# Reshaping a nanobody against an acyl carrier protein

The target was an acyl carrier protein from Phyllobacteriaceae.

Target sequence: MDPDTARQQIRDKITALAESLGNKADGLGDDDFIPQLDILDSAATMELIMWLEQTYGISIPDDDLTIENFGTINLIAGYVTKNG

Starting nanobody: QVQLQESGGGLVQAGGSLRLSCAASGSDVRNYEWTWYRQAPGKQREWVATMGPGGDTEYASSVEGRFTLSRDNAKNTVYLQMNSLKPEDTAVYYCNLQGLLDQYWGQGTQVTVSS

The site on the target combined helical residues (Pro35, Gln36, Ser42, Thr45, Met46, Ile67, Glu68, Phe70) with loop residues (Phe33, Asp38, Leu65, Thr66). Numbering is sequential along each chain and follows no antibody scheme.

All structures and binding outcomes here were predicted by computer, not measured. Each variant was built from and compared with the reference, the best design so far, initially the starting nanobody.

## 1. Positions 31, 98 and 100

The first variant changed asparagine 31 to phenylalanine in CDR1, and glutamine 98 to isoleucine and leucine 100 to serine in CDR3. On the target, Asn31 had touched Thr66, Gln98 had met Pro35 and Gln36, and Leu100 had nestled among Thr45, Leu65, Thr66 and Phe70.

Together, the mutations reduced predicted binding. No reliable complex emerged, and no single mutation could be blamed.

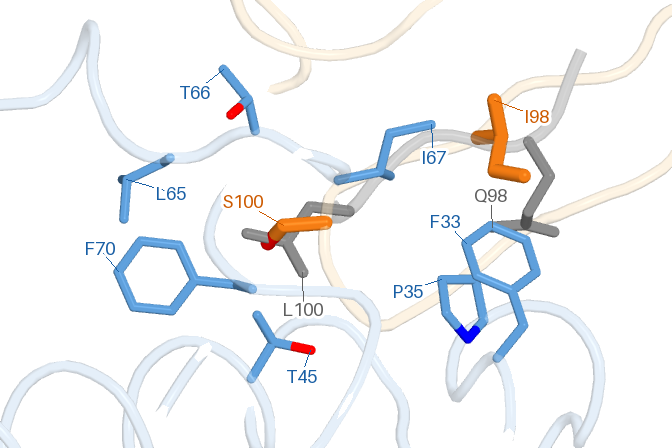
Leucine 100 to serine and glutamine 98 to isoleucine, with old side chains gray, new ones orange, and target residues including Pro35 and Phe70 blue. The close-ups each come from a single predicted structure, whose polar contacts are dashed; the discussion ignores those that don't recur across predictions.

## 2. Position 100

Mutating leucine 100 to threonine put a smaller, more polar residue at the position facing the target's Thr45, Leu65, Thr66 and Phe70.

Next to the reference, this variant was predicted to bind worse. Its placement was uncertain, but threonine probably covered this largely nonpolar patch less well.

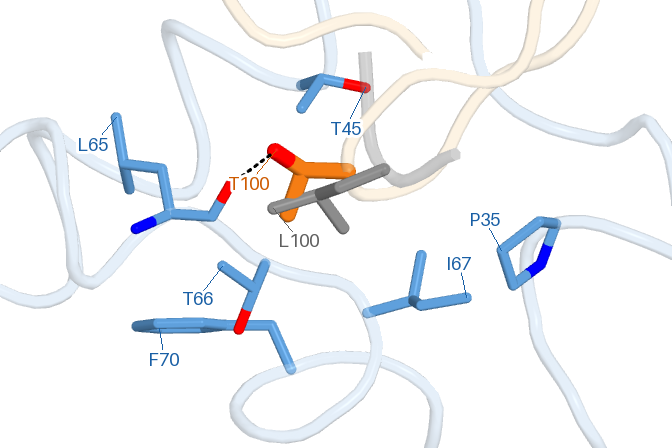
Leucine 100 to threonine, beside the target's Thr45, Leu65 and Phe70.

## 3. Position 100

Changing leucine 100 to methionine offered the same patch a longer, unbranched hydrophobic side chain.

In this variant, modelled recognition of the target was poorer, with no dependable binding geometry. Hydrophobicity alone seemed insufficient, perhaps because methionine is more flexible and differently shaped.

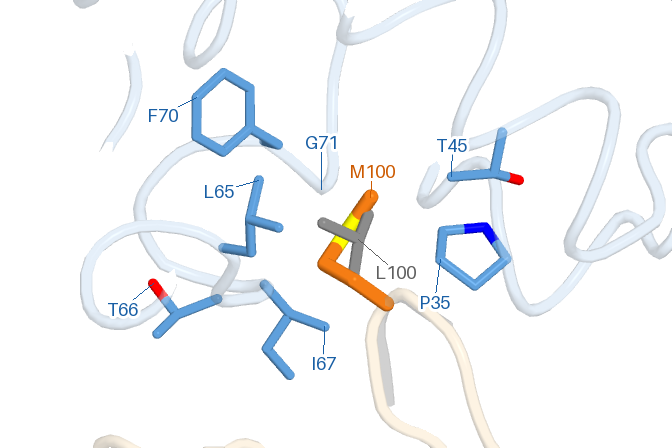
Leucine 100 to methionine, near the target's Leu65, Phe70 and Gly71.

## 4. Positions 30, 33 and 101

This variant combined arginine 30 to lysine and glutamate 33 to leucine in CDR1 with leucine 101 to phenylalanine in CDR3. Arg30 had only grazed the target's Glu68, as Glu33 had its Phe33, Gln36 and Ile67. Leu101 had rested on the target's Thr45 and Met46.

What the trio did was boost predicted binding, and it became the reference.

Lys30 made no lasting contact, but Leu33 settled against the target's Phe33, Gln36 and Ile67. Phe101 covered the target's Ser42, Thr45, Met46 and Leu65, and its backbone hydrogen-bonded to Ser42. Elsewhere, the nanobody's Thr35 gained a hydrogen bond to target Gln36, and its Pro53 met target Glu68. Fuller hydrophobic packing likely helped, though the individual contributions could not be separated.

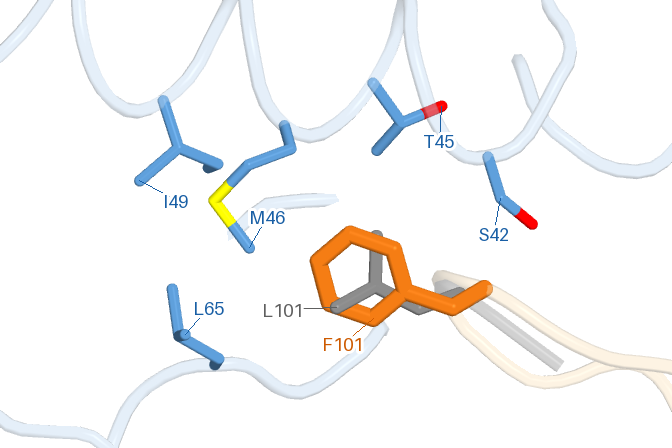
Leucine 101 to phenylalanine, with the target's Ser42, Thr45, Met46 and Leu65.

## 5. Position 33

Mutating leucine 33 to arginine placed a charge where the nanobody lay against the target's Phe33, Gln36 and Ile67.

Compared with the reference, this variant was expected to bind worse. Arg33 still touched target Phe33 and hydrogen-bonded to Gln36, but left Ile67. The nanobody's framework Tyr37 replaced Thr35 as a partner for Gln36, and Phe101 lost its bond to target Ser42. The new polar contacts apparently did not repay the lost packing.

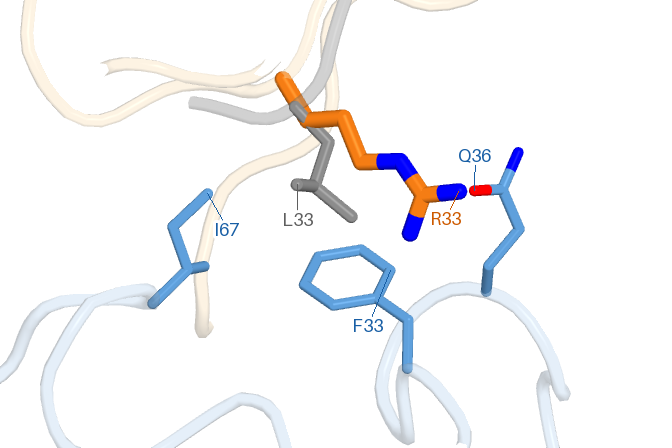
Leucine 33 to arginine, facing the target's Phe33, Gln36 and Ile67.

## 6. Positions 31, 32 and 33

Adjacent CDR1 residues changed together: asparagine 31 to serine, tyrosine 32 to phenylalanine and leucine 33 to tyrosine. On the target, Asn31 had contacted Thr66, Tyr32 had brushed Ile67, and Leu33 had covered Phe33, Gln36 and Ile67.

Predicted recognition was far poorer, and the nanobody could not be placed reliably. Tyr33 may have been too bulky, but it was never tested alone.

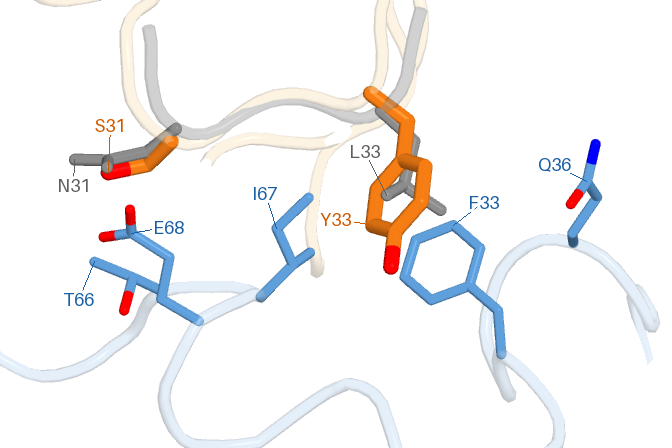
Leucine 33 to tyrosine and asparagine 31 to serine, near the target's Phe33, Thr66 and Ile67.

## 7. Position 100

Changing leucine 100 to valine shortened the side chain lying against the target's Thr45, Leu65, Thr66 and Phe70.

The effect was to cut predicted binding sharply, leaving no trustworthy structure. Valine branches closer to the backbone and probably lacked leucine's reach.

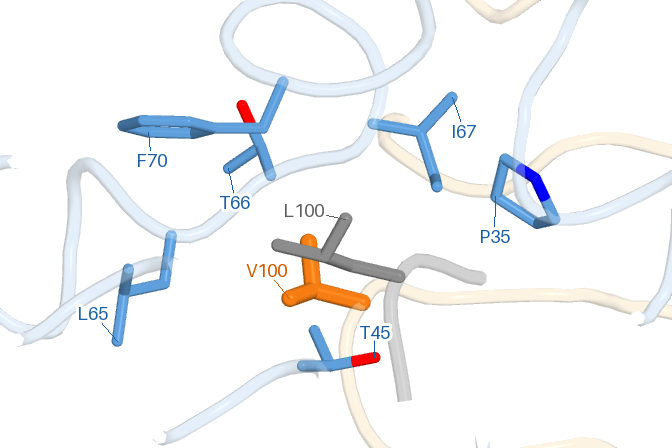
Leucine 100 to valine, beside the target's Thr45, Leu65 and Phe70.

## 8. Positions 32, 33 and 101

Here the mutations were tyrosine 32 to methionine, leucine 33 to histidine and phenylalanine 101 to lysine. Tyr32 had skimmed the target's Ile67, Leu33 had met its Phe33, Gln36 and Ile67, and Phe101 its Ser42, Thr45, Met46 and Leu65.

Against the reference, the variant was computed to bind worse. The nanobody shifted, with Met32 making no stable contact. His33 hydrogen-bonded to target Glu68 but left Phe33 and Gln36, while Lys101 lost target Leu65. The nanobody's Lys30 formed salt bridges with the target's Asp62 and Asp63. Water competes for such charges, so these pairs plausibly offered less than the packing that was lost.

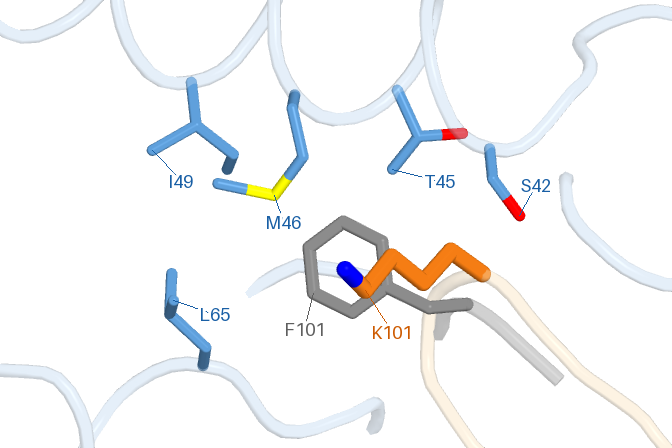
Phenylalanine 101 to lysine, with the target's Ser42, Met46 and Leu65.

## 9. Position 52

Mutating glycine 52 to serine added a small side chain at a CDR2 position with no persistent target contact.

In this variant, predicted recognition was better, and it became the reference. Ser52 made no persistent contact either, although the nanobody's Gln98 now leaned on target Gln36. The contacts did not clearly explain the gain; serine, less flexible than glycine, may have steadied the loop.

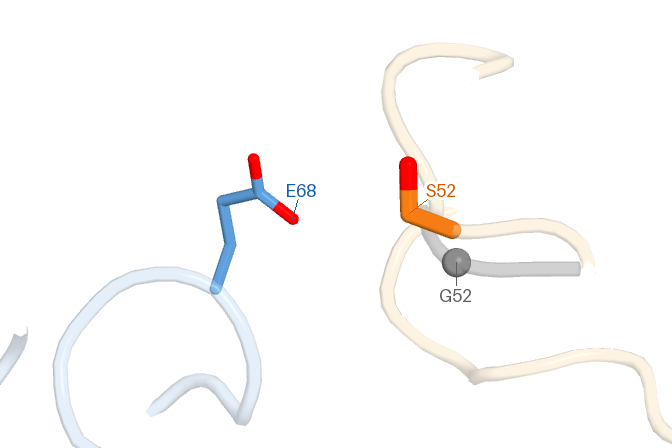
Glycine 52 to serine, shown with the target's Glu68.

## 10. Positions 52, 54 and 101

This variant joined serine 52 to aspartate and glycine 54 to serine with phenylalanine 101 to tyrosine. Neither CDR2 residue had consistently touched the target, whereas Phe101 had covered its Ser42, Thr45, Met46 and Leu65.

What these mutations did was reduce predicted binding. Asp52 reached target Phe33, Ser54 stayed unengaged, and Tyr101 lost target Ser42. Either a charge beside an aromatic ring or tyrosine's added hydroxyl could have been responsible.

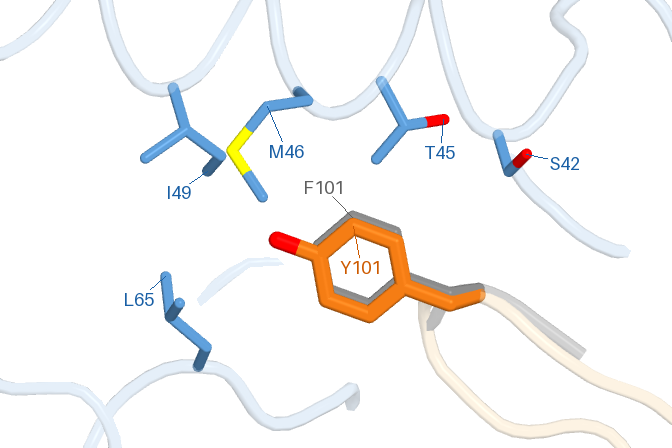
Phenylalanine 101 to tyrosine, near the target's Ser42, Thr45 and Met46.

## 11. Position 101

Changing phenylalanine 101 to glycine removed the ring spanning the target's Ser42, Thr45, Met46 and Leu65.

Next to the reference, this variant was predicted to bind far worse. No convincing complex was found. Glycine presumably left that surface uncovered and may also have loosened CDR3.

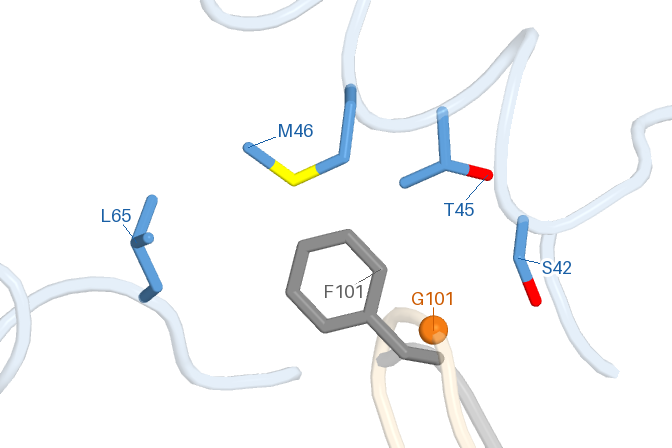
Phenylalanine 101 to glycine, with the target's Ser42, Thr45, Met46 and Leu65.

## 12. Position 100

The mutation of leucine 100 to serine returned, this time alone. By now Leu100 touched the target's Ile67 as well as Thr45, Leu65, Thr66 and Phe70.

Computed recognition was far poorer, and the binding arrangement was unresolved. Small, polar serine probably could not fill leucine's space, which might also account for the first variant's result.

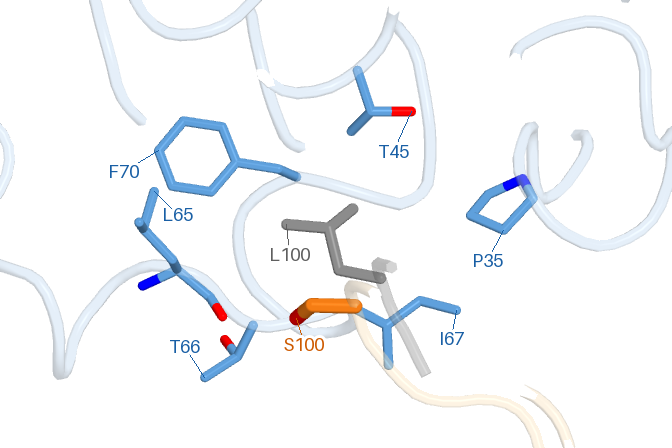
Leucine 100 to serine, overlaid on the earlier design's pose beside the target's Leu65, Ile67 and Phe70.

## 13. Position 31

Mutating asparagine 31 to histidine introduced a polar ring where CDR1 touched the target's Thr66.

This boosted predicted binding, and the variant became the reference. His31 kept that contact while also resting against target Glu68 and hydrogen-bonding to it, and the nanobody's Pro53 gained contact with target Ileu67. Histidine likely suited this spot because it carried a hydrogen-bond donor far enough to reach the carboxylate.

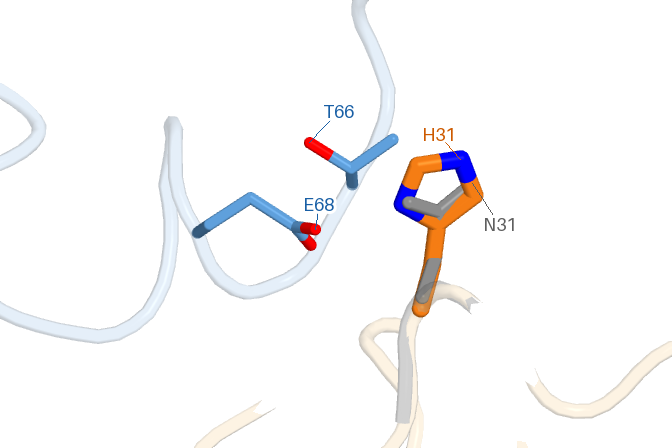
Asparagine 31 to histidine, beside the target's Thr66 and Glu68.

## 14. Positions 32, 35 and 100

This variant changed tyrosine 32 to phenylalanine, threonine 35 to serine and leucine 100 to tryptophan. Tyr32 had lightly touched target Ile67, Thr35 had hydrogen-bonded to target Gln36, and Leu100 had occupied the patch around target Leu65 and Phe70.

Relative to the reference, it was expected to bind far worse. Phe32 had no firm contact, and Ser35 kept the hydrogen bond. Trp100 spread onto the target's Ile34, Pro35 and Gly71 and bonded to the Phe70 backbone, but lost Leu65. The nanobody's Gln98 and Phe101 lost target Gln36 and Ser42, respectively. The large ring may have displaced CDR3, although its effect was not isolated.

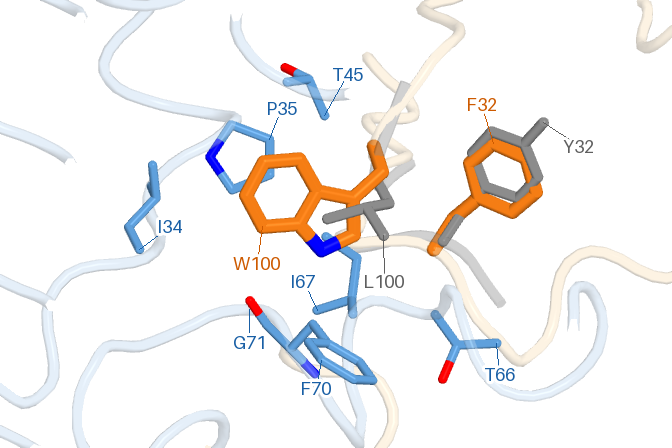
Leucine 100 to tryptophan and tyrosine 32 to phenylalanine, near the target's Pro35, Ile67 and Phe70.

## 15. Position 98

Changing glutamine 98 to valine shortened a CDR3 side chain that lay on the target's Pro35 and Gln36.

Predicted recognition was essentially intact, and the reference was kept. Val98 held only Pro35, while the nanobody's Thr50 and Gln103 gained hydrogen bonds to target Gln36 and Asp38, respectively. Gains and losses seemed to cancel.

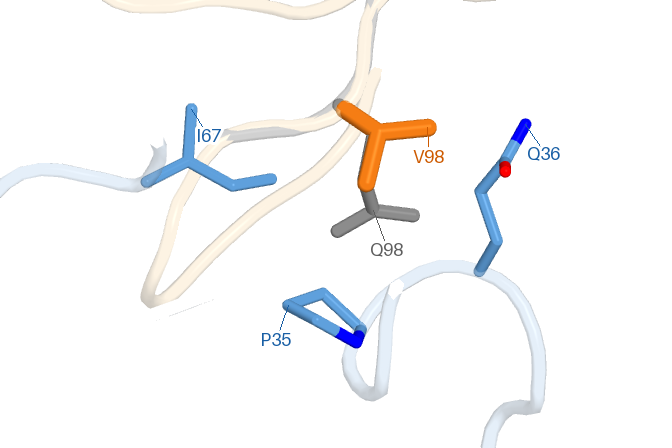
Glutamine 98 to valine, with the target's Pro35, Gln36 and Ile67.

## 16. Position 100

Mutating leucine 100 to tyrosine brought an aromatic ring to the target's Thr45, Leu65, Thr66, Ile67 and Phe70.

What this did was greatly reduce predicted binding. Tyr100 reached target Pro35 and hydrogen-bonded to the Phe70 backbone, but lost Leu65 and Ile67, while neighboring Phe101 lost target Ser42. As in the tryptophan variant, an extra hydrogen bond apparently could not offset a poorer fit.

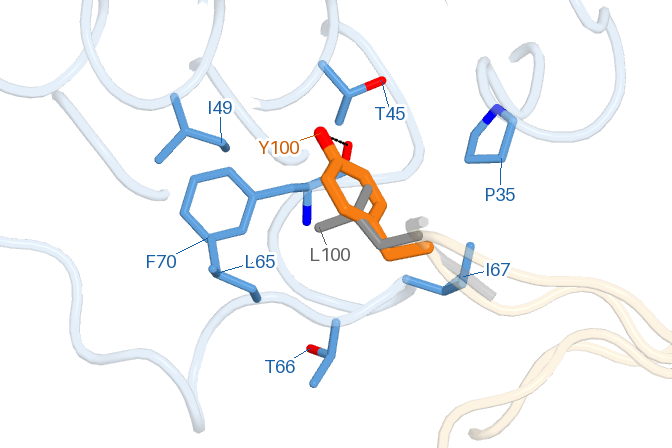
Leucine 100 to tyrosine, beside the target's Pro35, Leu65, Ile67 and Phe70.

## 17. Position 101

Made alone, phenylalanine 101 to tyrosine added a hydroxyl to the ring then touching the target's Ser42, Thr45 and Met46.

Next to the reference, this variant was predicted to bind worse. Tyr101 retained Thr45 and Met46 but again lost Ser42, suggesting that the hydroxyl altered how the ring sat.

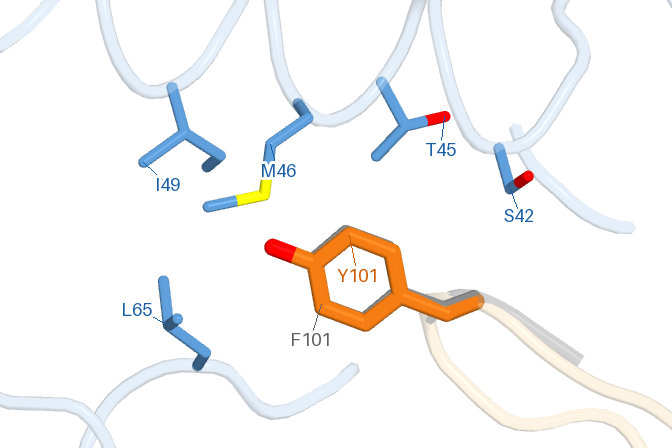
Phenylalanine 101 to tyrosine, facing the target's Ser42, Thr45 and Met46.

## The resulting design and the target's preferences

The best design was variant 13, predicted to bind far better than the start. It carried arginine 30 to lysine, asparagine 31 to histidine, glutamate 33 to leucine, glycine 52 to serine and leucine 101 to phenylalanine, and its interface was modelled with confidence.

Final sequence: QVQLQESGGGLVQAGGSLRLSCAASGSDVKHYLWTWYRQAPGKQREWVATMSPGGDTEYASSVEGRFTLSRDNAKNTVYLQMNSLKPEDTAVYYCNLQGLFDQYWGQGTQVTVSS

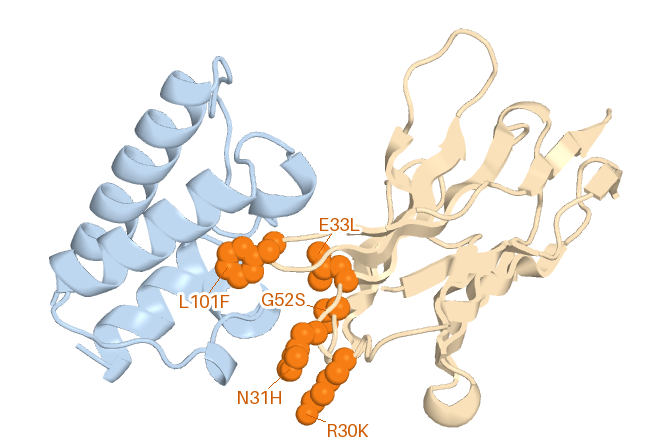
The final complex, with the target pale blue, the nanobody pale orange and side chains that differ from the start as orange spheres.

The predictions favored a closely fitted hydrophobic center. Nanobody position 100 called for leucine against the target's Thr45, Leu65, Thr66, Ile67 and Phe70. Position 101 did best with phenylalanine over target Ser42, Thr45 and Met46, and position 33 with leucine against target Phe33, Gln36 and Ile67.

Around that center, they favored histidine at 31, bonding to target Glu68, and serine over glycine at 52. The nanobody's Thr35 bonded to target Gln36 and its Pro53 lay on target Ile67 and Glu68, though neither was varied alone. Position 98 accepted glutamine or valine.

The predictions argued against smaller, more flexible or aromatic replacements for Leu100, against removing or hydroxylating the Phe101 ring, and against trading hydrophobic packing at these positions or at 33 for extra hydrogen bonds or salt bridges.